Researcher: The target is an SseB protein N-terminal domain-containing protein from Desulfuromonadaceae.

Target sequence: MSQLDQALEACLQDPTKQEDYYRLILNSDFYIPLQEDDSETPMKERDEVLPLIVQNEEKPYLLLFDSEERLNEWAKQPTHFAILTGLAAADLSPPALHWAVNLGGKFVKEFVPDEIAHLKELATEEEPSD

Starting minibinder: SNYKIIQMKLDVEIDGKKYRILAFAIGDEVSILKFSKKGKKHPEVEEVAERLIEILKEFVESEEEELVKEAEINGRKVRVRARKRQ

Folding the sequences together gives this model.
């Protein structure tokens, strides 16, 4: 059970811990699966790559895993990935993008666009944690 | 008609430098995503983003599967090749 799983469970039991969970998300590293392409340059040697986006119920999802093991368990095949903080992922997320964190696990968390917008606001406000 | 997401892959060249960009159309809204593996910012892409979105809105309404367009945007030479999802 990861630190993120524990924090999610804690805020489900105590809603006052939700902001602590969001701040943990912002400061966590995520493994983000990438789309395959036909470039001759290996993905590890270039920045011109695209994240895998999964469509579900007319919504686009970026997939974020808190470990390589969890990504591999979901993908069930070799998959290229990038590592970004939650802050960096939020910063690059346009309107309409959703997140699915730790998809395929027990503690899946879906972020809607308004929640991602809230993450961006938290990052710029530098408020005391509580 | 179903409000399906139209995902588009873009190869954009700005003053000779190449970028890969992902775009989404949901209804009449278009958004772009410039992914960076290390969180690097690309202000040159941001400078042309509004015009790219306008171009893509027209492309989404068309029946074409591929768009190639050249333009001068804010004094930069821009070439766009866009494909609807494959």
């Amino acid at each position: 059970m990861s630190q993120l799983d524990q924090a999610l469970e804690a805020c489900l039991q105590d809603p006052t811990k939700q902001e602590d969970y969001y701040r943990l998300i912002l400061n966590s590293d995520f493994y983000i699966p990438l789309q395959e392409d036909d470039s001759e340059t290996p993905m590890k040697e270039r920045d011109e790559v695209l994240p895998l986006i999964v469509q579900n119920e007319e919504k686009p999802y970026l997939l974020l895993f808190d470990s390589e093991e969890r990504l591999n368990e979901w993908a069930k095949q070799p998959t290229h990935f990038a590592i970004l903080t939650g802050l960096a992922a939020a910063d690059l997320s346009p309107p309409a993008l959703h997140w699915a964190v730790n998809l395929g696990g027990k503690f899946v968390k879906e972020f809607v666009p308004d929640e991602i917008a809230h993450l961006k606001e938290l990052a710029t406000e530098e408020e005391p944690s509580d | 008609s179903n409000y399906k997401i139209i995902q588009m892959k873009l190869d954009v060249e700005i003053d000779g430098k190449k970028y890969r960009i992902l775009a989404f159309a949901i209804g009449d809204e278009v958004s772009i995503l410039k992914f960076s593996k290390k969180g690097k910012k690309h202000p040159e892409v941001e400078e042309v983003a509004e015009r790219l979105i306008e171009i893509l809105k027209e492309f989404v309404e068309s029946e074409e599967e591929e768009l190639v367009k050249e333009a001068e945007i804010n004094g930069r030479k821009v070439r766009v090749r866009a494909r609807k999802r494959q």

Modeller: Every structure and binding outcome here is predicted; none is measured.

Researcher: The first mutant is I5T+I26M+K37Q. What do the original residues touch?

Modeller: Binder Ile5 lies against target Gln55 and Glu58 through Pro60, Ile26 meets target Pro60, and Lys37 hydrogen-bonds to target Met43, Arg46 and Asp47. Predicted binding is much weaker. Thr5 keeps only Pro60, Met26 shifts to target Ala96, and Gln37 loses Asp47. Any of these could contribute.

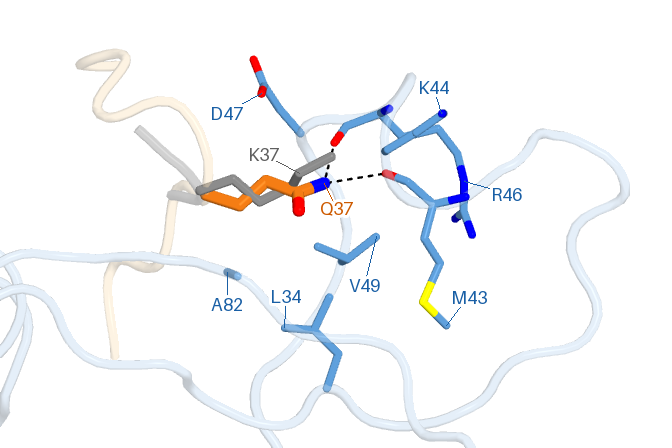
K37Q, with the old side chain gray, the new one orange, and target residues including Met43, Arg46 and Asp47 blue. Here and below, any dashes link polar atoms that lie close in one sampled model; the discussion ignores those that don't recur across predictions.

Researcher: What about I5V+L33M+K40F? Binder Leu33 rests on target Pro51, Leu92 and Pro94, while Lys40 grazes target Asp47.

Modeller: Predicted binding is about level, so the starting design stays. Met33 adds target Leu97, while Val5 loses target Lys59 and Pro60. The nonpolar patch seems to accept either leucine or methionine.

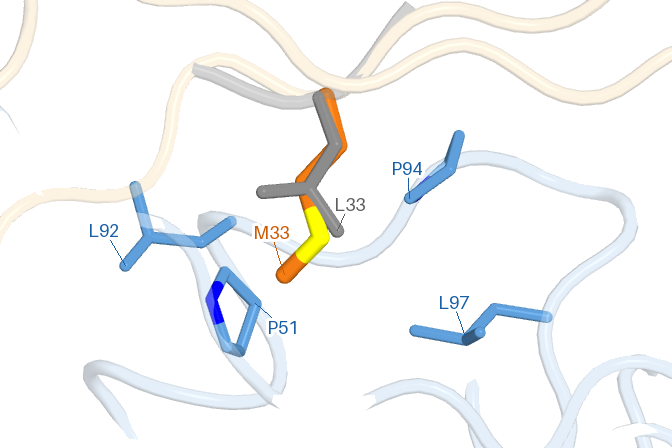
L33M with target Pro51, Leu92, Pro94 and Leu97.

Researcher: In Y3L+Q7R+F35L, two residues have only glancing contacts, but binder Phe35 sits among target Leu34, Val49, Pro51, Ala82, Leu84 and Leu92.

Modeller: This mutant underperforms badly in silico. It has no reliable placement on the target, so contacts cannot identify the cause.

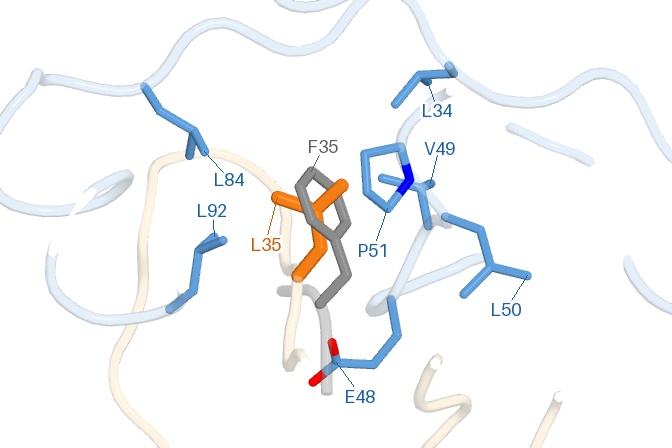
F35L with target Val49, Pro51, Leu84 and Leu92.

Researcher: And K18E+R20L+F24Y? Binder Lys18 brushes target Glu48, Arg20 pairs with target Asp37 close to Arg46, and Phe24 covers target Ile53 and Pro60.

Modeller: It is a better predicted binder and becomes the current lead. Leu20 lies along target Glu48, Val49 and Leu50, its backbone hydrogen-bonding to Glu48. Tyr24 spans target Pro60 and Pro94, and Glu18 makes no lasting contact. Relieving repulsion from Arg46 may outweigh the lost salt bridge, though no mutation is isolated.

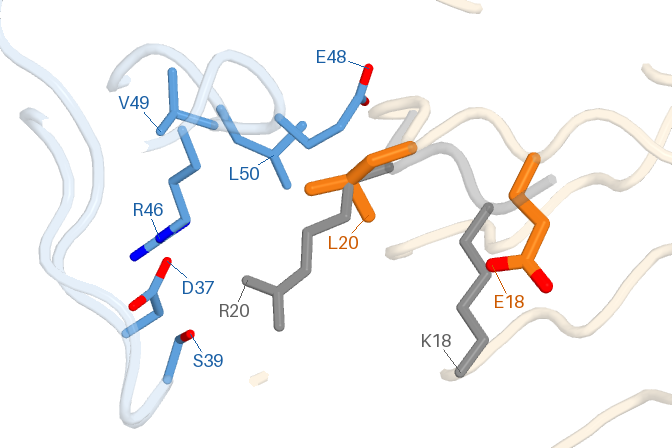
R20L and K18E with target Asp37, Arg46, Glu48 and Leu50.

Researcher: How does Y3N+F35L+S36T fare? Binder Tyr3 bonds through its backbone to target Gln55 and Glu58, Phe35 fills its hydrophobic pocket, and Ser36 skims target Asp47.

Modeller: Predicted binding is far weaker than the current lead's. Asn3 keeps those bonds, and Thr36 meets target Asp47 and Glu48. Leu35 gains a backbone bond to target Val49 but covers less of the pocket, and binder Ile5 and Leu20 also lose packing. These scattered losses may add up.

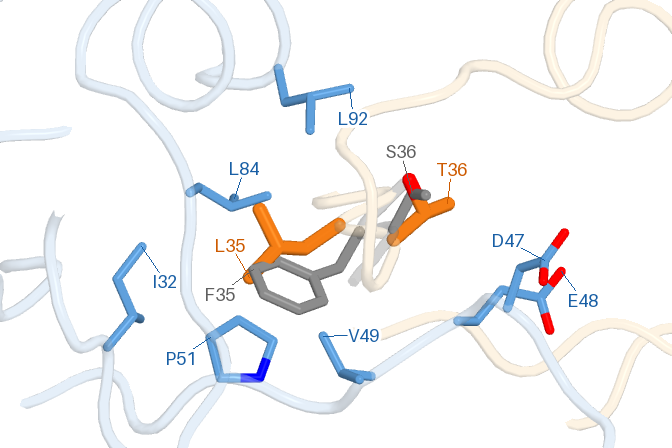
F35L and S36T with target Asp47, Val49, Pro51 and Leu84.

Researcher: Next is Y19D+L22R+G39S. Binder Leu22 contacts target Leu50, Pro51 and Ile53; the other two hardly reach the target.

Modeller: The combination is computed to be strongly unfavorable, with no dependable binding geometry. Arginine's charge would plausibly suit that nonpolar surface poorly, but the other mutations could also disturb the fold.

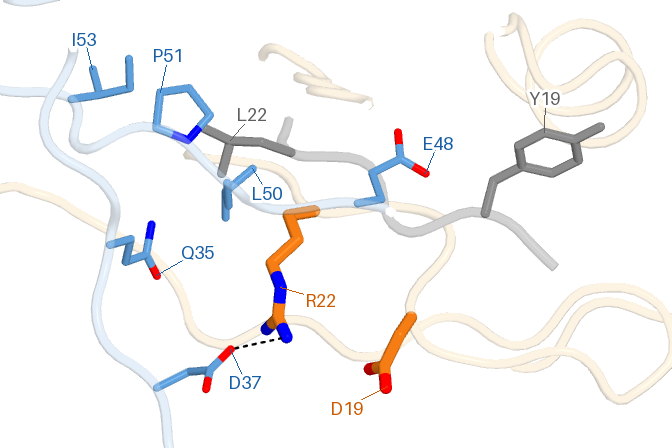
L22R and Y19D with target Glu48, Leu50, Pro51 and Ile53.

Researcher: What of N2Y+L20Y? Binder Asn2 touches target Glu58, and Leu20 lines target Glu48 through Leu50.

Modeller: It is a poorer predicted binder. Tyr2 scarcely meets Glu58, Tyr20 trades target Val49 for Asp37, and binder Leu22 loses target Leu50 and Ile53. The larger ring at position 20 may disrupt neighboring packing.

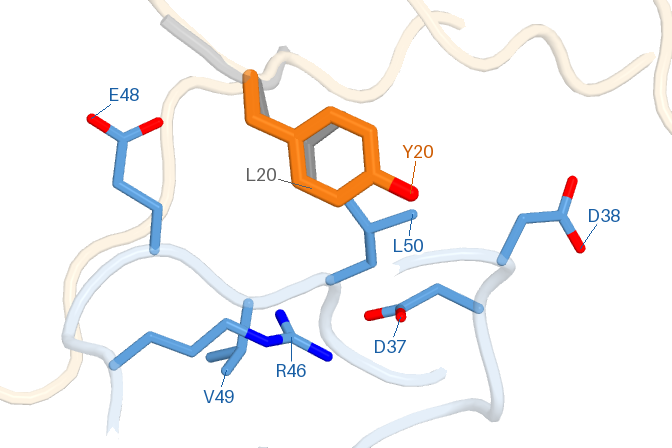
L20Y with target Asp37, Glu48, Val49 and Leu50.

Researcher: I5V+D11L changes binder Ile5, now on target Gln55 and Pro60, and Asp11, which has no regular partner.

Modeller: It roughly ties in silico and is not kept. Leu11 reaches target Asp38, but Val5 leaves Pro60, and binder Leu20 and Leu22 lose target Leu50. Gains and losses may cancel.

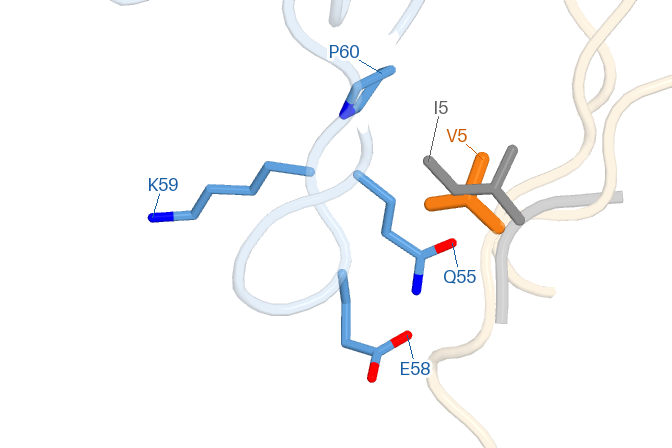
I5V with target Gln55, Glu58, Lys59 and Pro60.

Researcher: And K4Q+S31F+Q86A? Binder Ser31 touches target Pro94, Lys4 grazes target Gln55, and Gln86 has no stable contact.

Modeller: Predicted binding hardly moves, so the current lead stands. Phe31 lies on target Pro95 and Ala96 instead, suggesting that this edge has room for bulk without clearly rewarding it.

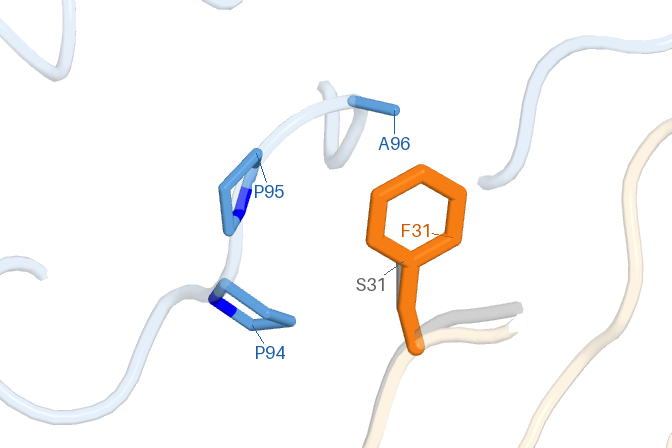
S31F with target Pro94, Pro95 and Ala96.

Researcher: K34Q+K37I replaces two binder lysines. Lys34 forms a salt bridge with target Glu48, and Lys37 bonds to the backbone of target Met43 and Arg46.

Modeller: It underperforms heavily in silico. Ile37 has a backbone bond to target Asp47, but its hydrocarbon side chain cannot donate lysine's hydrogen bonds. The salt bridge also disappears, so either loss could matter.

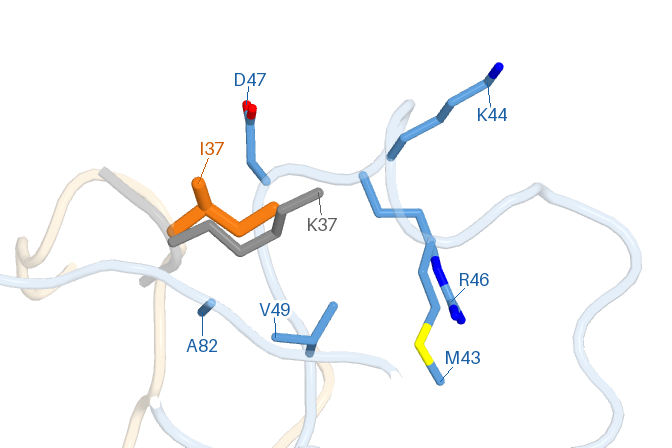
K37I with target Met43, Arg46, Asp47 and Val49.

Researcher: What happens with Y3N+S31E? Binder Tyr3 has its backbone bonds to target Gln55 and Glu58, and Ser31 its contact with target Pro94.

Modeller: Predicted binding is stronger, making this the current lead. Glu31 stretches across target Pro94, Pro95 and Ala96 and hydrogen-bonds to the Ala96 backbone. Binder Lys37 and Lys38 gain backbone bonds to target Asp47. Asn3 makes little contact, so Glu31 seems the likelier contributor, though the two are not separated.

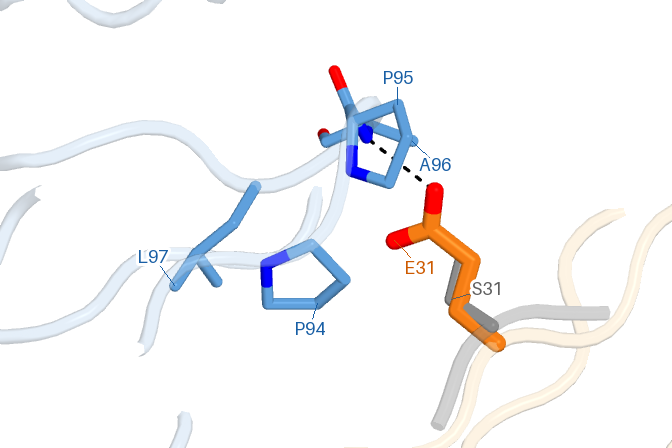
S31E with target Pro94, Pro95, Ala96 and Leu97.

Researcher: Consider Y24I+S36D+K37L. Binder Tyr24 rests on target Pro60, while Ser36 and Lys37 both bond to target Asp47.

Modeller: This is a much poorer predicted binder, and it docks differently. Ile24 meets target Ile53, Leu92 and Pro94, while Asp36 and Leu37 let go of Asp47. Removing lysine and placing an acid near an acidic target loop may undo that attachment.

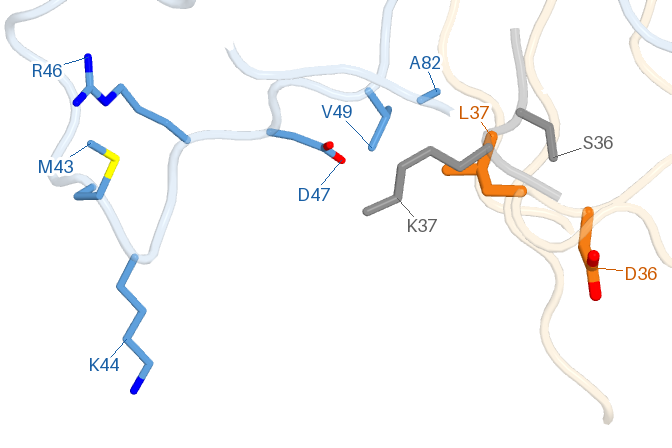
K37L and S36D with target Met43, Arg46 and Asp47.

Researcher: And L20Y+F35Y+R85F? Binder Leu20 touches target Asp37 and Glu48 through Leu50, Phe35 occupies the pocket, and Arg85 hydrogen-bonds to target Gln35.

Modeller: The set is computed to be highly unfavorable. Tyr35 gains hydrogen bonds to target Ala89 and Ser93, and Tyr20 reaches target Met43 and Arg46. However, Phe85 only leans on Gln35, and binder Lys34 and Ser36 lose their polar links to target Glu48 and Asp47. Accommodating the tyrosines may displace that binder loop.

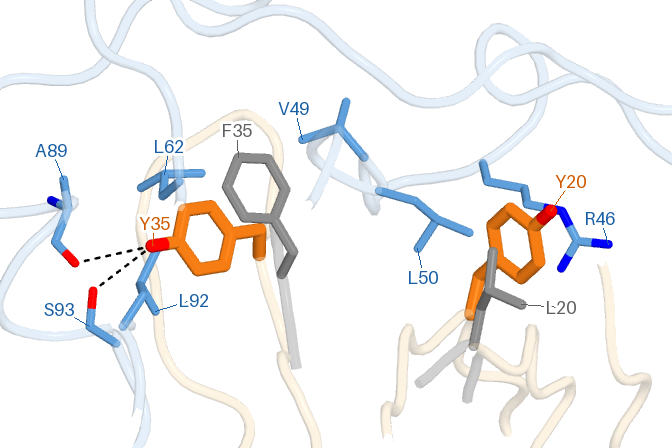
F35Y and L20Y with target Arg46, Val49, Ala89 and Ser93.

Researcher: How about I5V+D28G? Binder Ile5 contacts target Gln55 and Glu58 through Pro60; Asp28 has no consistent partner.

Modeller: The pair is computed to be about neutral and is not carried forward. Val5 reproduces isoleucine's contacts and Gly28 adds none, which probably explains the tie.

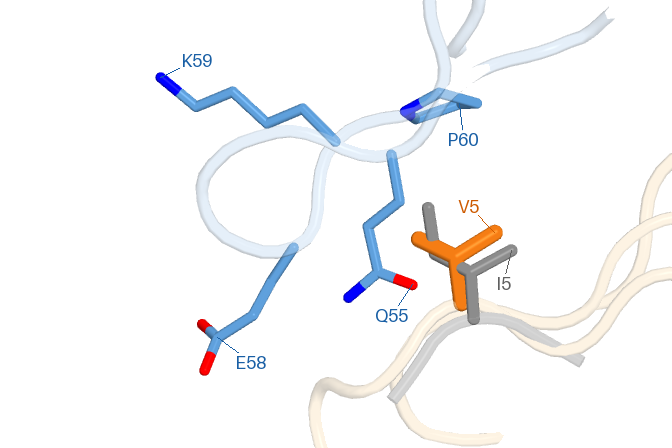
I5V beside target Gln55, Glu58, Lys59 and Pro60.

Researcher: In N3L+Q7R+S36P, binder Asn3 is peripheral, Gln7 hydrogen-bonds to target Gln35 and the Ile53 backbone, and Ser36 bonds to target Asp47.

Modeller: Predicted binding is far weaker, and no trustworthy complex emerges. Arginine may fit glutamine's site poorly, while proline removes a hydroxyl and constrains the loop. Both Arg7 mutants also carry Leu3, so the cause remains open.

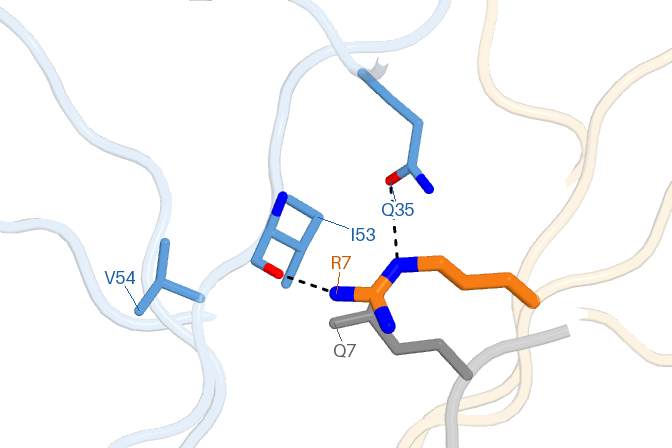
Q7R with target Gln35, Ile53 and Val54.

Researcher: What about E31P+K37I+K38L? Binder Glu31 bonds to target Ala96, and both lysines engage target Asp47.

Modeller: It underperforms severely in silico, without a convincing docked arrangement. Proline could distort the binder strand, and isoleucine again lacks the amino group of Lys37, but these are inferences from chemistry alone.

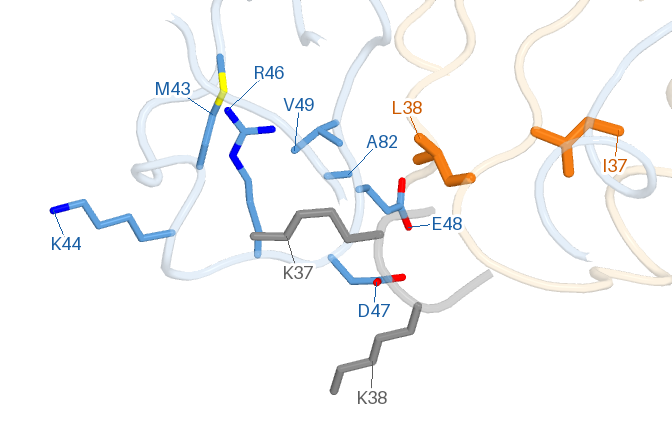
K37I and K38L laid onto the earlier design's pose, with target Met43, Arg46 and Asp47.

Researcher: And I21L+F35L+R85L? Binder Ile21 brushes target Leu50, Phe35 sits in the pocket, and Arg85 bonds to target Gln35.

Modeller: It outperforms the current lead in silico and replaces it. Leu35 contacts target Val49, Pro51, Leu84 and Leu92 and forms a backbone bond with Val49. Leu21 and Leu85 only graze the target, while binder Lys9 gains a bond to target Ser39. F35L also appears in two much poorer predicted binders, one with that same Val49 bond, so the accompanying residues probably matter. The contacts do not settle why.

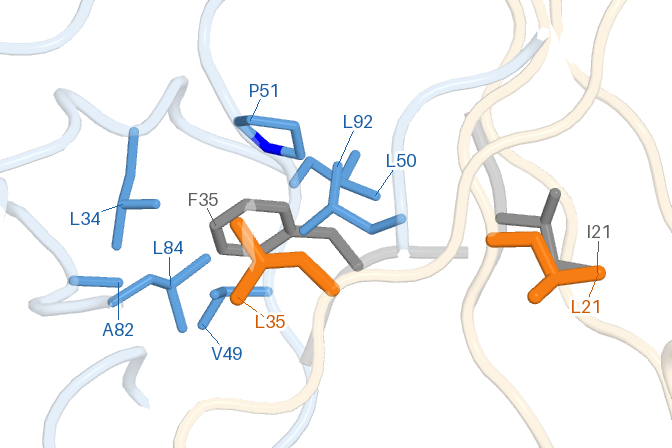
F35L and I21L with target Val49, Leu50, Pro51, Leu84 and Leu92.

Researcher: Which design is best overall?

Modeller: That one, with far stronger predicted binding than the start. It carries Y3N+K18E+R20L+I21L+F24Y+S31E+F35L+R85L.

Final sequence: SNNKIIQMKLDVEIDGKEYLLLAYAIGDEVEILKLSKKGKKHPEVEEVAERLIEILKEFVESEEEELVKEAEINGRKVRVRARKLQ

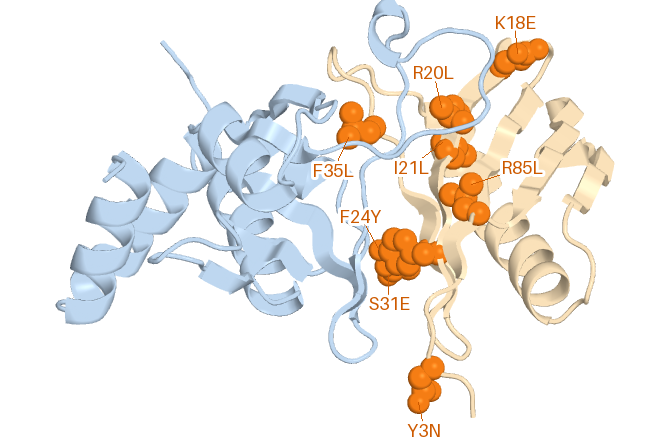
The final complex, with the target pale blue, the binder pale orange, and side chains that differ from the start as orange spheres.

Researcher: What does this target want from a binder?

Modeller: The predictions favor a hydrophobic center, with binder leucines at 20, 22, 33 and 35 covering target Val49 through Pro51, Leu84 and Leu92. Methionine appears tolerated at 33, and phenylalanine also fits at 35. Isoleucine or valine at 5, with binder Tyr24 and Ile26, covers the area around target Pro60.

Around that center, they favor specific polar partners. Binder Lys37 bonds to the backbone of target Met43 and Arg46, and every mutant replacing it is a far poorer predicted binder, though each has other mutations too. Binder Ser36, Lys34, Gln7 and Glu31 pair with target Asp47, Glu48, Gln35 and the Ala96 backbone, respectively.

With the same caution about combined mutations, the predictions disfavor arginine at binder positions 7, 20 and 22, tyrosine at 20 or 35, and replacing Ser36 with threonine, aspartate or proline.